# Designing a nanobody against an ArsR family regulator

The site considered here mixes nonpolar side chains with charged and polar ones across a helix and neighbouring strands. A binder has to cover the nonpolar surface while compensating any polar groups that it removes from water. The target is a bacterial regulatory protein of the ArsR family, from Bacilli, and the binder is a 118-residue nanobody. All structures and effects below come from a structural model, so they are plausible predictions that no experiment has checked.

Target sequence: MDYLRVSKMMKAIAEPNRLQIVDKISTGEKCACDILDDFNFTQPTLSHHMKVLIDAGIVSARKEGKWHYYSLLSENIAEFQKLTNQIFKLQ

Starting nanobody: QVQLVESGGGMVQPGGSLRLSCAASGFTSDDYFVSWVRRAPGKGPEWVSTIRLGNGATNYADSVKGRFTISRDNAKNTLYLQMNSLKPEDTALYYCAAWTLDSDDEHWGQGTQVTVSS

Folding the sequences together gives this model.
């Protein structure tokens, strides 16, 4: 059990805006512009949230022209779900 | 200053394999991403794959998933794109590009040609 990795991922989503961002991009890759339309914060604020999510291994990014596109790292999310199930099992 | 030099391109038959290299220098932090981007004849740039230097996380375009693998040799500061099961549609000029979320700056190599043809 890699408690350090699970803890880092939990810390990254333990903020309501980051949870909402994850929920929004769970349906597929999104442009930064689409994400900003749904939130009352600026591009630098979005970039900060994304750095936290990226460094935790939850989100990946690509660049096309001036635009950043964000998506979930599906394999890492699946592993996170597996590890949390192992922690929270109630028998 | 970030500098990138691609190599390893060439001609290969359909179904073949090729490994591209991106010799990188001048990274000032772990905040960089490195992407492989390709331009097929008569087409605009198409994103292929990205790696996050800080944690090694990778992502791929749907058109290359399962066939291409991006990786990094930290000791030599070199990035690779292993291309397997190559198709004629993969024929393109392949670039590596480095970028961060905090800046509009992009650093590009000169590109290396990959030609998949019988």
């Amino acid at each position: 059990m890699d408690y350090l990795r699970v803890s880092k991922m939990m810390k990254a989503i333990a903020e309501p805006n980051r949870l909402q961002i994850v929920d929004k991009i769970s349906t597929g890759e999104k442009c930064a512009c689409d994400i900003l339309d749904d939130f009352n914060f600026t591009q630098p604020t979005l970039s900060h949230h994304m750095k936290v999510l990226i460094d935790a291994g939850i989100v990946s990014a690509r660049k096309e022209g001036k635009w950043h596109y964000y998506s979930l790292l599906s394999e890492n999310i699946a592993e996170f779900q597996k590890l949390t199930n192992q922690i929270f099992k109630l028998q | 200053q970030v500098q990138l030099v691609e190599s390893g391109g060439g001609m290969v038959q359909p179904g073949g394999s090729l490994r591209l290299s991106c010799a990188a220098s001048g990274f000032t932090s772990d905040d960089y991403f490195v992407s492989w981007v390709r331009r097929a004849p008569g087409k605009g740039p198409e994103w292929v794959s990205t790696i996050r230097l800080g944690n090694g996380a990778t992502n791929y375009a749907d058109s290359v998933k399962g066939r291409f693998t991006i990786s990094r040799d930290n000791a030599k500061n070199t990035l690779y794109l292993q291309m397997n099961s190559l198709k004629p549609e993969d024929t393109a000029l392949y670039y590596c590009a480095a970028w961060t979320l905090d800046s509009d700056d992009e650093h590009w190599g000169q590109g290396t040609q990959v030609t998949v043809s019988s």

Numbering is sequential along each chain and follows no antibody scheme. Every edit is made in the binder, and each mutant is built on and compared with the running best.

## CDR3 along the target's strands

The first mutant has phenylalanine in place of Trp99, a CDR3 residue that lies against target Ala61, Arg62, Lys63 and His68. The predicted effect is positive, and this becomes the running best. Phe99 keeps the same partners. Binder Thr100 gains a backbone hydrogen bond to target His68, while binder Asn59 meets target Leu73 and loses its hydrogen bond to target Ser60. The smaller ring may let the loop settle more closely against the strands.

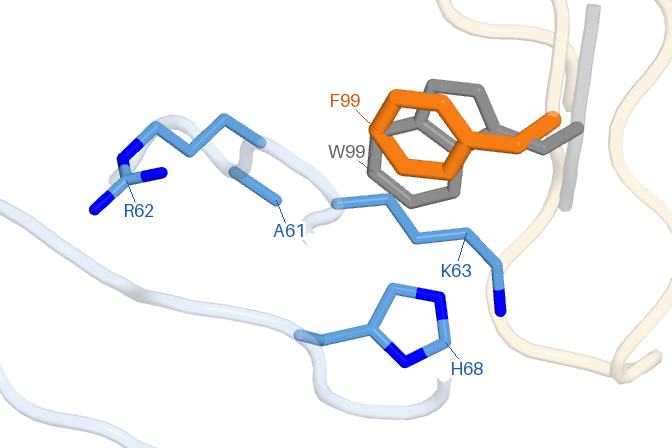
Phenylalanine (orange, new) in place of binder Trp99 (gray, old), with target Ala61, Arg62, Lys63 and His68 in blue. Each close-up shows one of several predicted models, with close polar atoms joined by dashes; the text counts only contacts that most of the models share.

Next comes isoleucine in place of Thr100, whose backbone bonds to target His68. This is predicted to impair binding severely, and Thr100 stays. The model finds no reliable placement for the mutant. Both residues are beta-branched, so the lost hydroxyl or the added bulk may disturb the loop.

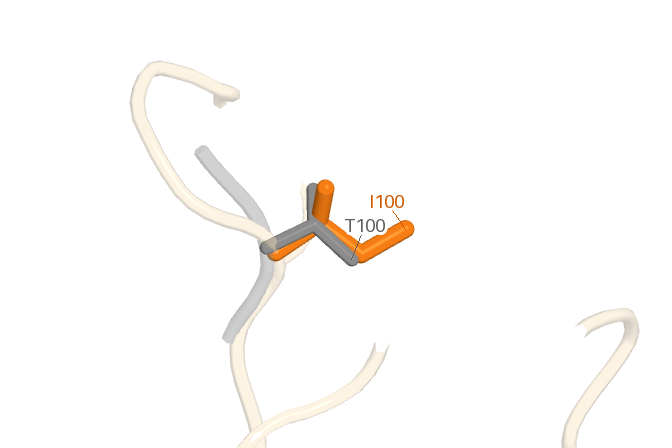
Isoleucine in place of binder Thr100, laid onto the earlier design's pose, with no target residue near enough to draw.

Serine in place of Thr100 alters the same link to target His68, keeping the hydroxyl and removing a methyl group. The predicted effect is strongly negative, and the edit is dropped. The binding geometry is again uncertain. A hydroxyl alone seems insufficient, and the loop may need threonine's shape and polarity together.

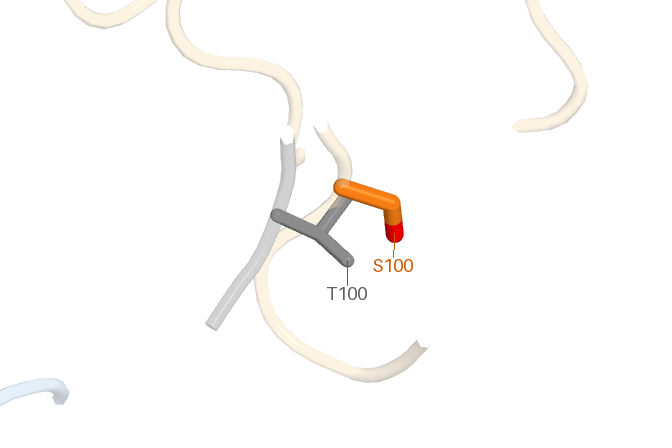
Serine in place of binder Thr100, overlaid on the earlier pose, with no target residue within drawing range.

A double mutant puts isoleucine in place of both Thr100, bonded to target His68, and Leu101, which rests against target Met50, His68 and Tyr70. The pair is predicted to destabilize the complex greatly and is not kept. No dependable arrangement emerges. Ile100 is damaging enough alone to account for this, so little can be inferred about position 101.

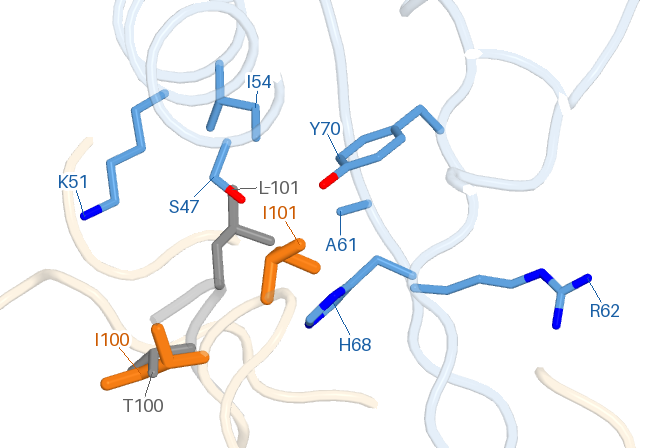
Isoleucines in place of binder Thr100 and Leu101, laid onto the earlier pose near target Ser47, Lys51, Ile54, His68 and Tyr70.

## Where the helix meets the strands

Tyrosine in place of Phe33 is paired with serine in place of Asp105. Phe33, in CDR1, covers target Ile54 and Ala61, while Asp105, in CDR3, only grazes target Lys63. A large negative effect is predicted, leaving the running best unchanged. The model cannot place this mutant with confidence. Burying a hydroxyl on a nonpolar patch could be costly, but either edit may be responsible.

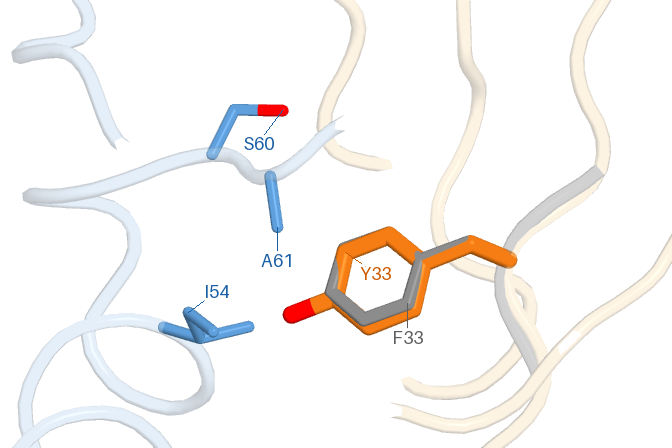
Tyrosine in place of binder Phe33, overlaid on the earlier pose beside target Ile54, Ser60 and Ala61.

Another mutant combines isoleucine in place of Leu101 with aspartate in place of Glu106, both in CDR3. The leucine touches target Met50, His68 and Tyr70, and the glutamate leans on target Lys63. Together they are predicted to improve binding, and both enter the running best. Ile101 keeps those neighbours, adds target Ser47, Lys51 and Ile54, and makes a backbone hydrogen bond to Ser47. Asp106 forms a salt bridge with Lys63. A closer fit to the helix and a better placed charge may both contribute, though their shares cannot be separated.

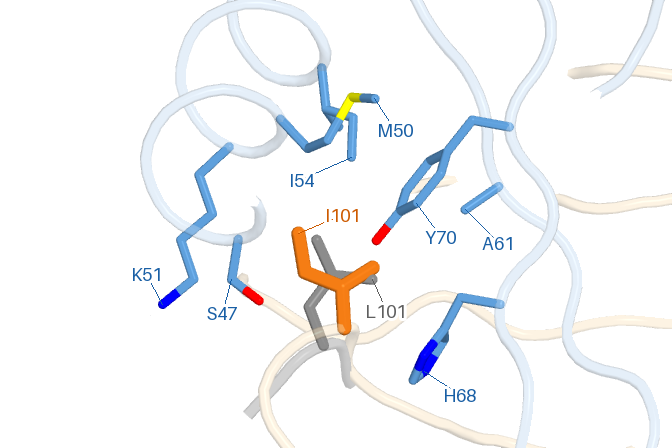
Isoleucine in place of binder Leu101, among target Ser47, Met50, Lys51, Ile54, His68 and Tyr70.

Phenylalanine in place of Ile101 changes the side chain that now spans from the target's helix to its His68 and Tyr70. The edit is predicted to impair binding greatly, so Ile101 remains. No trustworthy contacts can be assigned, but a rigid ring is probably too large for this space.

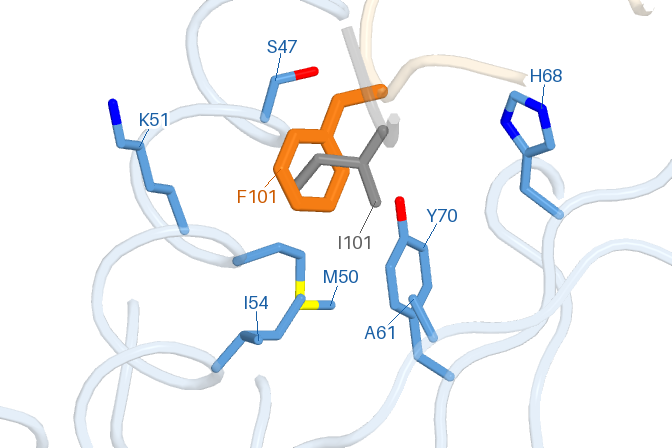
Phenylalanine in place of binder Ile101, with target Ser47, Met50, Lys51, Ile54, His68 and Tyr70.

The next mutant carries glutamate in place of Phe33 and isoleucine in place of Phe99. The former ring covers target Ile54, Ser60 and Ala61, and the latter covers target Ala61 through Lys63 and His68. The predicted effect is sharply negative, and neither edit is retained. The complex has no well-defined geometry. A charge on nonpolar surface and the loss of a flat ring at 99 are both possible causes.

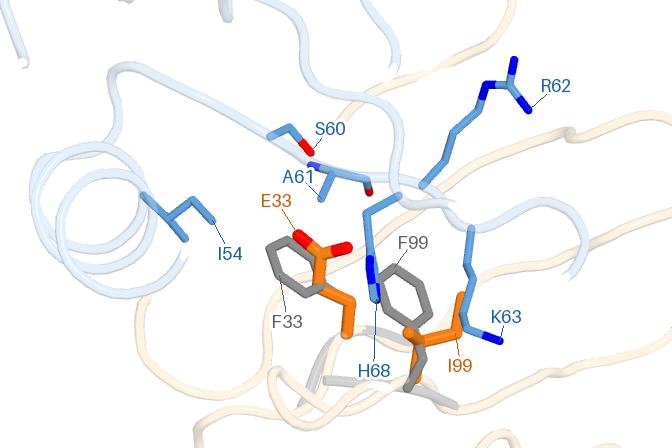
Glutamate in place of binder Phe33 and isoleucine in place of Phe99, laid onto the earlier pose by target Ile54, Ser60 through Lys63, and His68.

## The rim of the site

Tyrosine in place of Asp31 alters a CDR1 residue that forms a salt bridge with target Lys51. This is predicted to destabilize the complex substantially and is set aside. Tyr31 makes only glancing contact with target Asp55. Trading a charge pair for a bulky ring with little to rest on may explain the result, although the lost charge need not be the main cause.

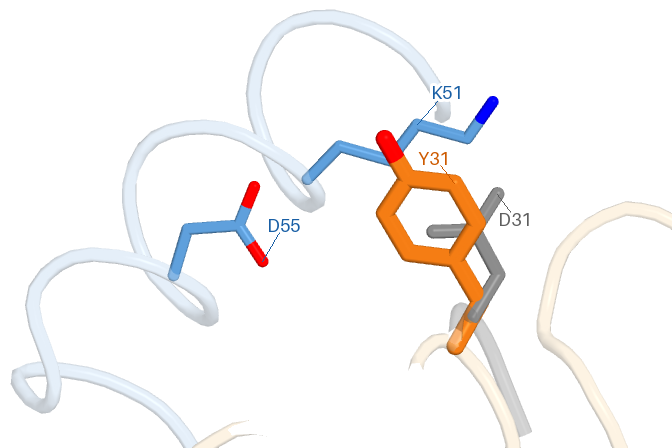
Tyrosine in place of binder Asp31, near target Lys51 and Asp55.

In CDR2, alanine goes in place of Thr58, which just brushes target Leu73. The predicted effect is about neutral, and the running best keeps threonine. Ala58 is equally peripheral, which probably explains the tolerance. Binder Thr50 gains a hydrogen bond to the backbone of target Ala61, without evident net benefit.

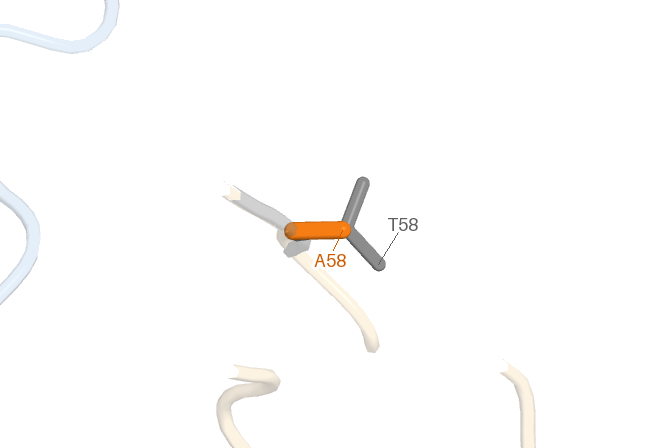
Alanine in place of binder Thr58, with no target residue close enough to show.

Threonine in place of Asp102 changes a CDR3 residue that has only marginal contact with target Ser47 in the running best. It is predicted to impair binding severely and is discarded. The mutant cannot be positioned reliably, and so light a contact does not explain the loss. Aspartate may support the loop's shape or complement target Lys51, its salt-bridge partner in the starting design.

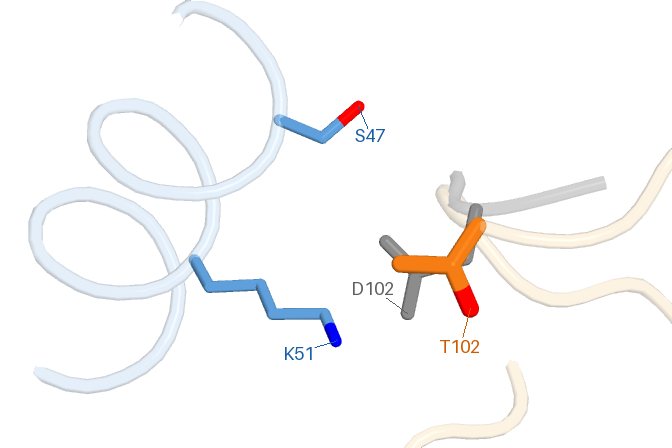
Threonine in place of binder Asp102, overlaid on the earlier pose with target Ser47 and Lys51.

## Side chains around target Ile54 and Ala61

Tryptophan in place of Phe33 enlarges the ring over target Ile54, Ser60 and Ala61. The predicted effect is strongly negative, and Phe33 stays. Trp33 touches the same residues, so the contacts offer no explanation. The larger ring may simply fit less comfortably.

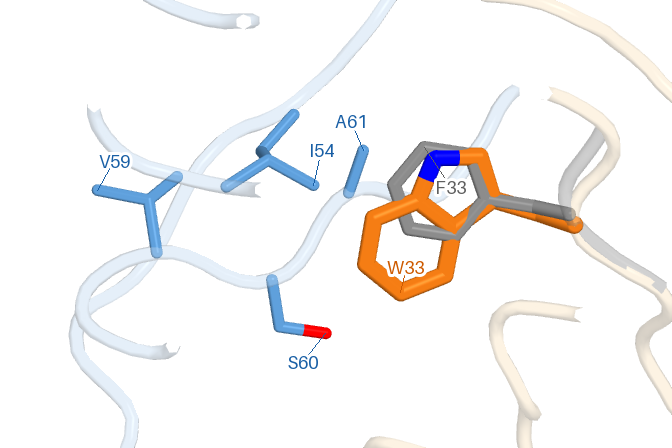
Tryptophan in place of binder Phe33, against target Ile54, Val59, Ser60 and Ala61.

Tryptophan in place of Phe99 restores the starting residue beside target Ala61, Arg62, Lys63 and His68. The reversal is predicted to impair binding and is not adopted. The ring's partners are unchanged, but target His68 loses both its hydrogen bond to the backbone of binder Thr100 and its contact with binder Ile101. Binder Asp31 also comes near the like charge of target Asp55. This supports the idea that ring size affects how the neighbouring loop sits.

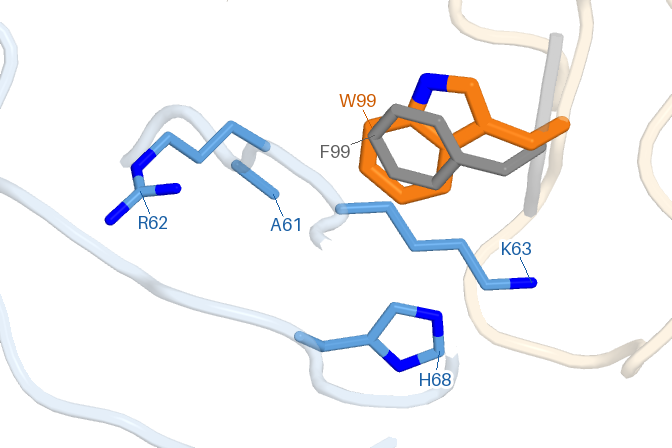
Tryptophan in place of binder Phe99, with target Ala61, Arg62, Lys63 and His68.

Phenylalanine in place of Arg52 comes together with leucine in place of Ile101. Arg52, in CDR2, lies on target Ile54 and forms a salt bridge with target Asp55, while Ile101 spans helix and strands. Predicted binding is essentially unchanged, and the running best stands. Phe52 keeps only the Ile54 contact, Leu101 retains target Lys51, His68 and Tyr70, and binder Asp31 loses its bridge to Lys51. The lost contacts do not explain a neutral result, though one edit might offset the other.

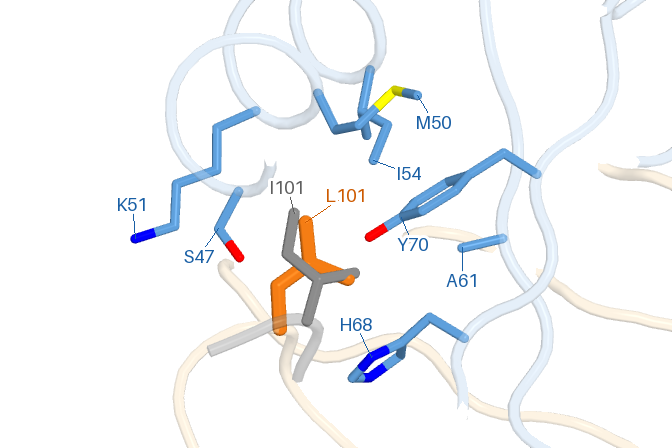
Leucine in place of binder Ile101, shown with target Ser47, Met50, Lys51, Ile54, His68 and Tyr70.

Methionine in place of Thr58, at the fringe near target Leu73, accompanies glycine in place of Phe99, which covers target Ala61 through Lys63 and His68. The combination is predicted to destabilize the complex severely and is dropped. The model settles on no convincing arrangement. Removing the ring and loosening CDR3 is the likelier cause, but the methionine cannot be excluded.

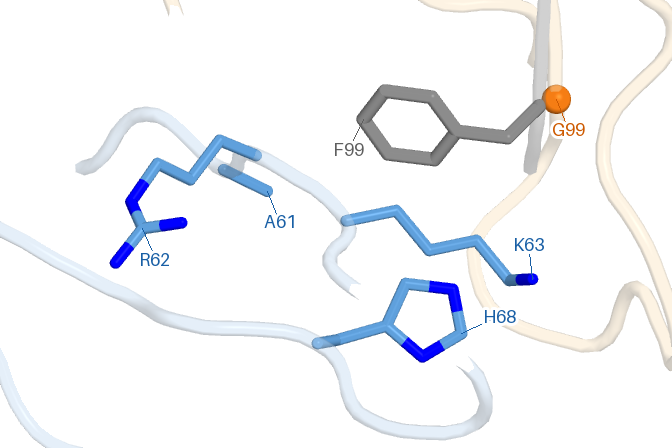
Glycine in place of binder Phe99, laid onto the earlier pose by target Ala61, Arg62, Lys63 and His68.

Tyrosine in place of Arg52 changes the side chain that touches target Ile54 and pairs with the charge of target Asp55. The edit is predicted to stabilize the complex and joins the running best. Tyr52 lies against both residues and hydrogen bonds to Asp55, so it plausibly provides nonpolar cover while still satisfying the carboxylate. Binder Asp31 loses its salt bridge to target Lys51, which suggests that this pair is dispensable here.

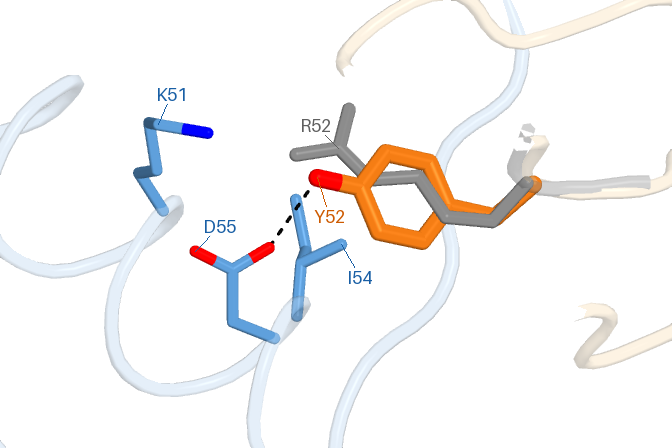
Tyrosine in place of binder Arg52, beside target Lys51, Ile54 and Asp55.

## The interface as a whole

The best design overall carries Tyr52, Phe99, Ile101 and Asp106. It is predicted to bind far better than the starting nanobody, and its interface is modelled with confidence.

Final nanobody: QVQLVESGGGMVQPGGSLRLSCAASGFTSDDYFVSWVRRAPGKGPEWVSTIYLGNGATNYADSVKGRFTISRDNAKNTLYLQMNSLKPEDTALYYCAAFTIDSDDDHWGQGTQVTVSS

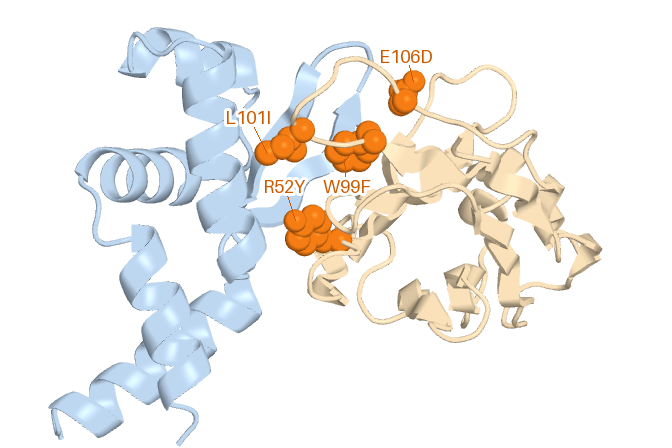
The final complex, with the target pale blue, the binder pale orange and the side chains that differ from the start as orange spheres.

The predictions favor a closely fitted nonpolar centre. Binder Phe33 covers target Ile54, Ser60 and Ala61, binder Phe99 lies along the strands, and a branched aliphatic residue at 101, isoleucine in the best design, reaches target Met50, His68 and Tyr70. Framework Trp47 adds contact with target Arg62.

Around that centre, they favor well-placed polar groups: tyrosine at binder position 52 for target Asp55, and aspartate at 106 for target Lys63, the latter tested only alongside Ile101. Binder Asn55 bonds to the backbone of target Ile54 and Asp55, and binder Asn59 to target Ser71. The backbones of binder Thr100 and Asp104 bond to target His68 and Lys63, respectively.

The predictions argue against tryptophan at binder positions 33 or 99, phenylalanine at 101 and tyrosine at 31. They also favor keeping Thr100 and Asp102, whose side chains seem to matter more than their contacts suggest, whereas the peripheral position 58 tolerates alanine.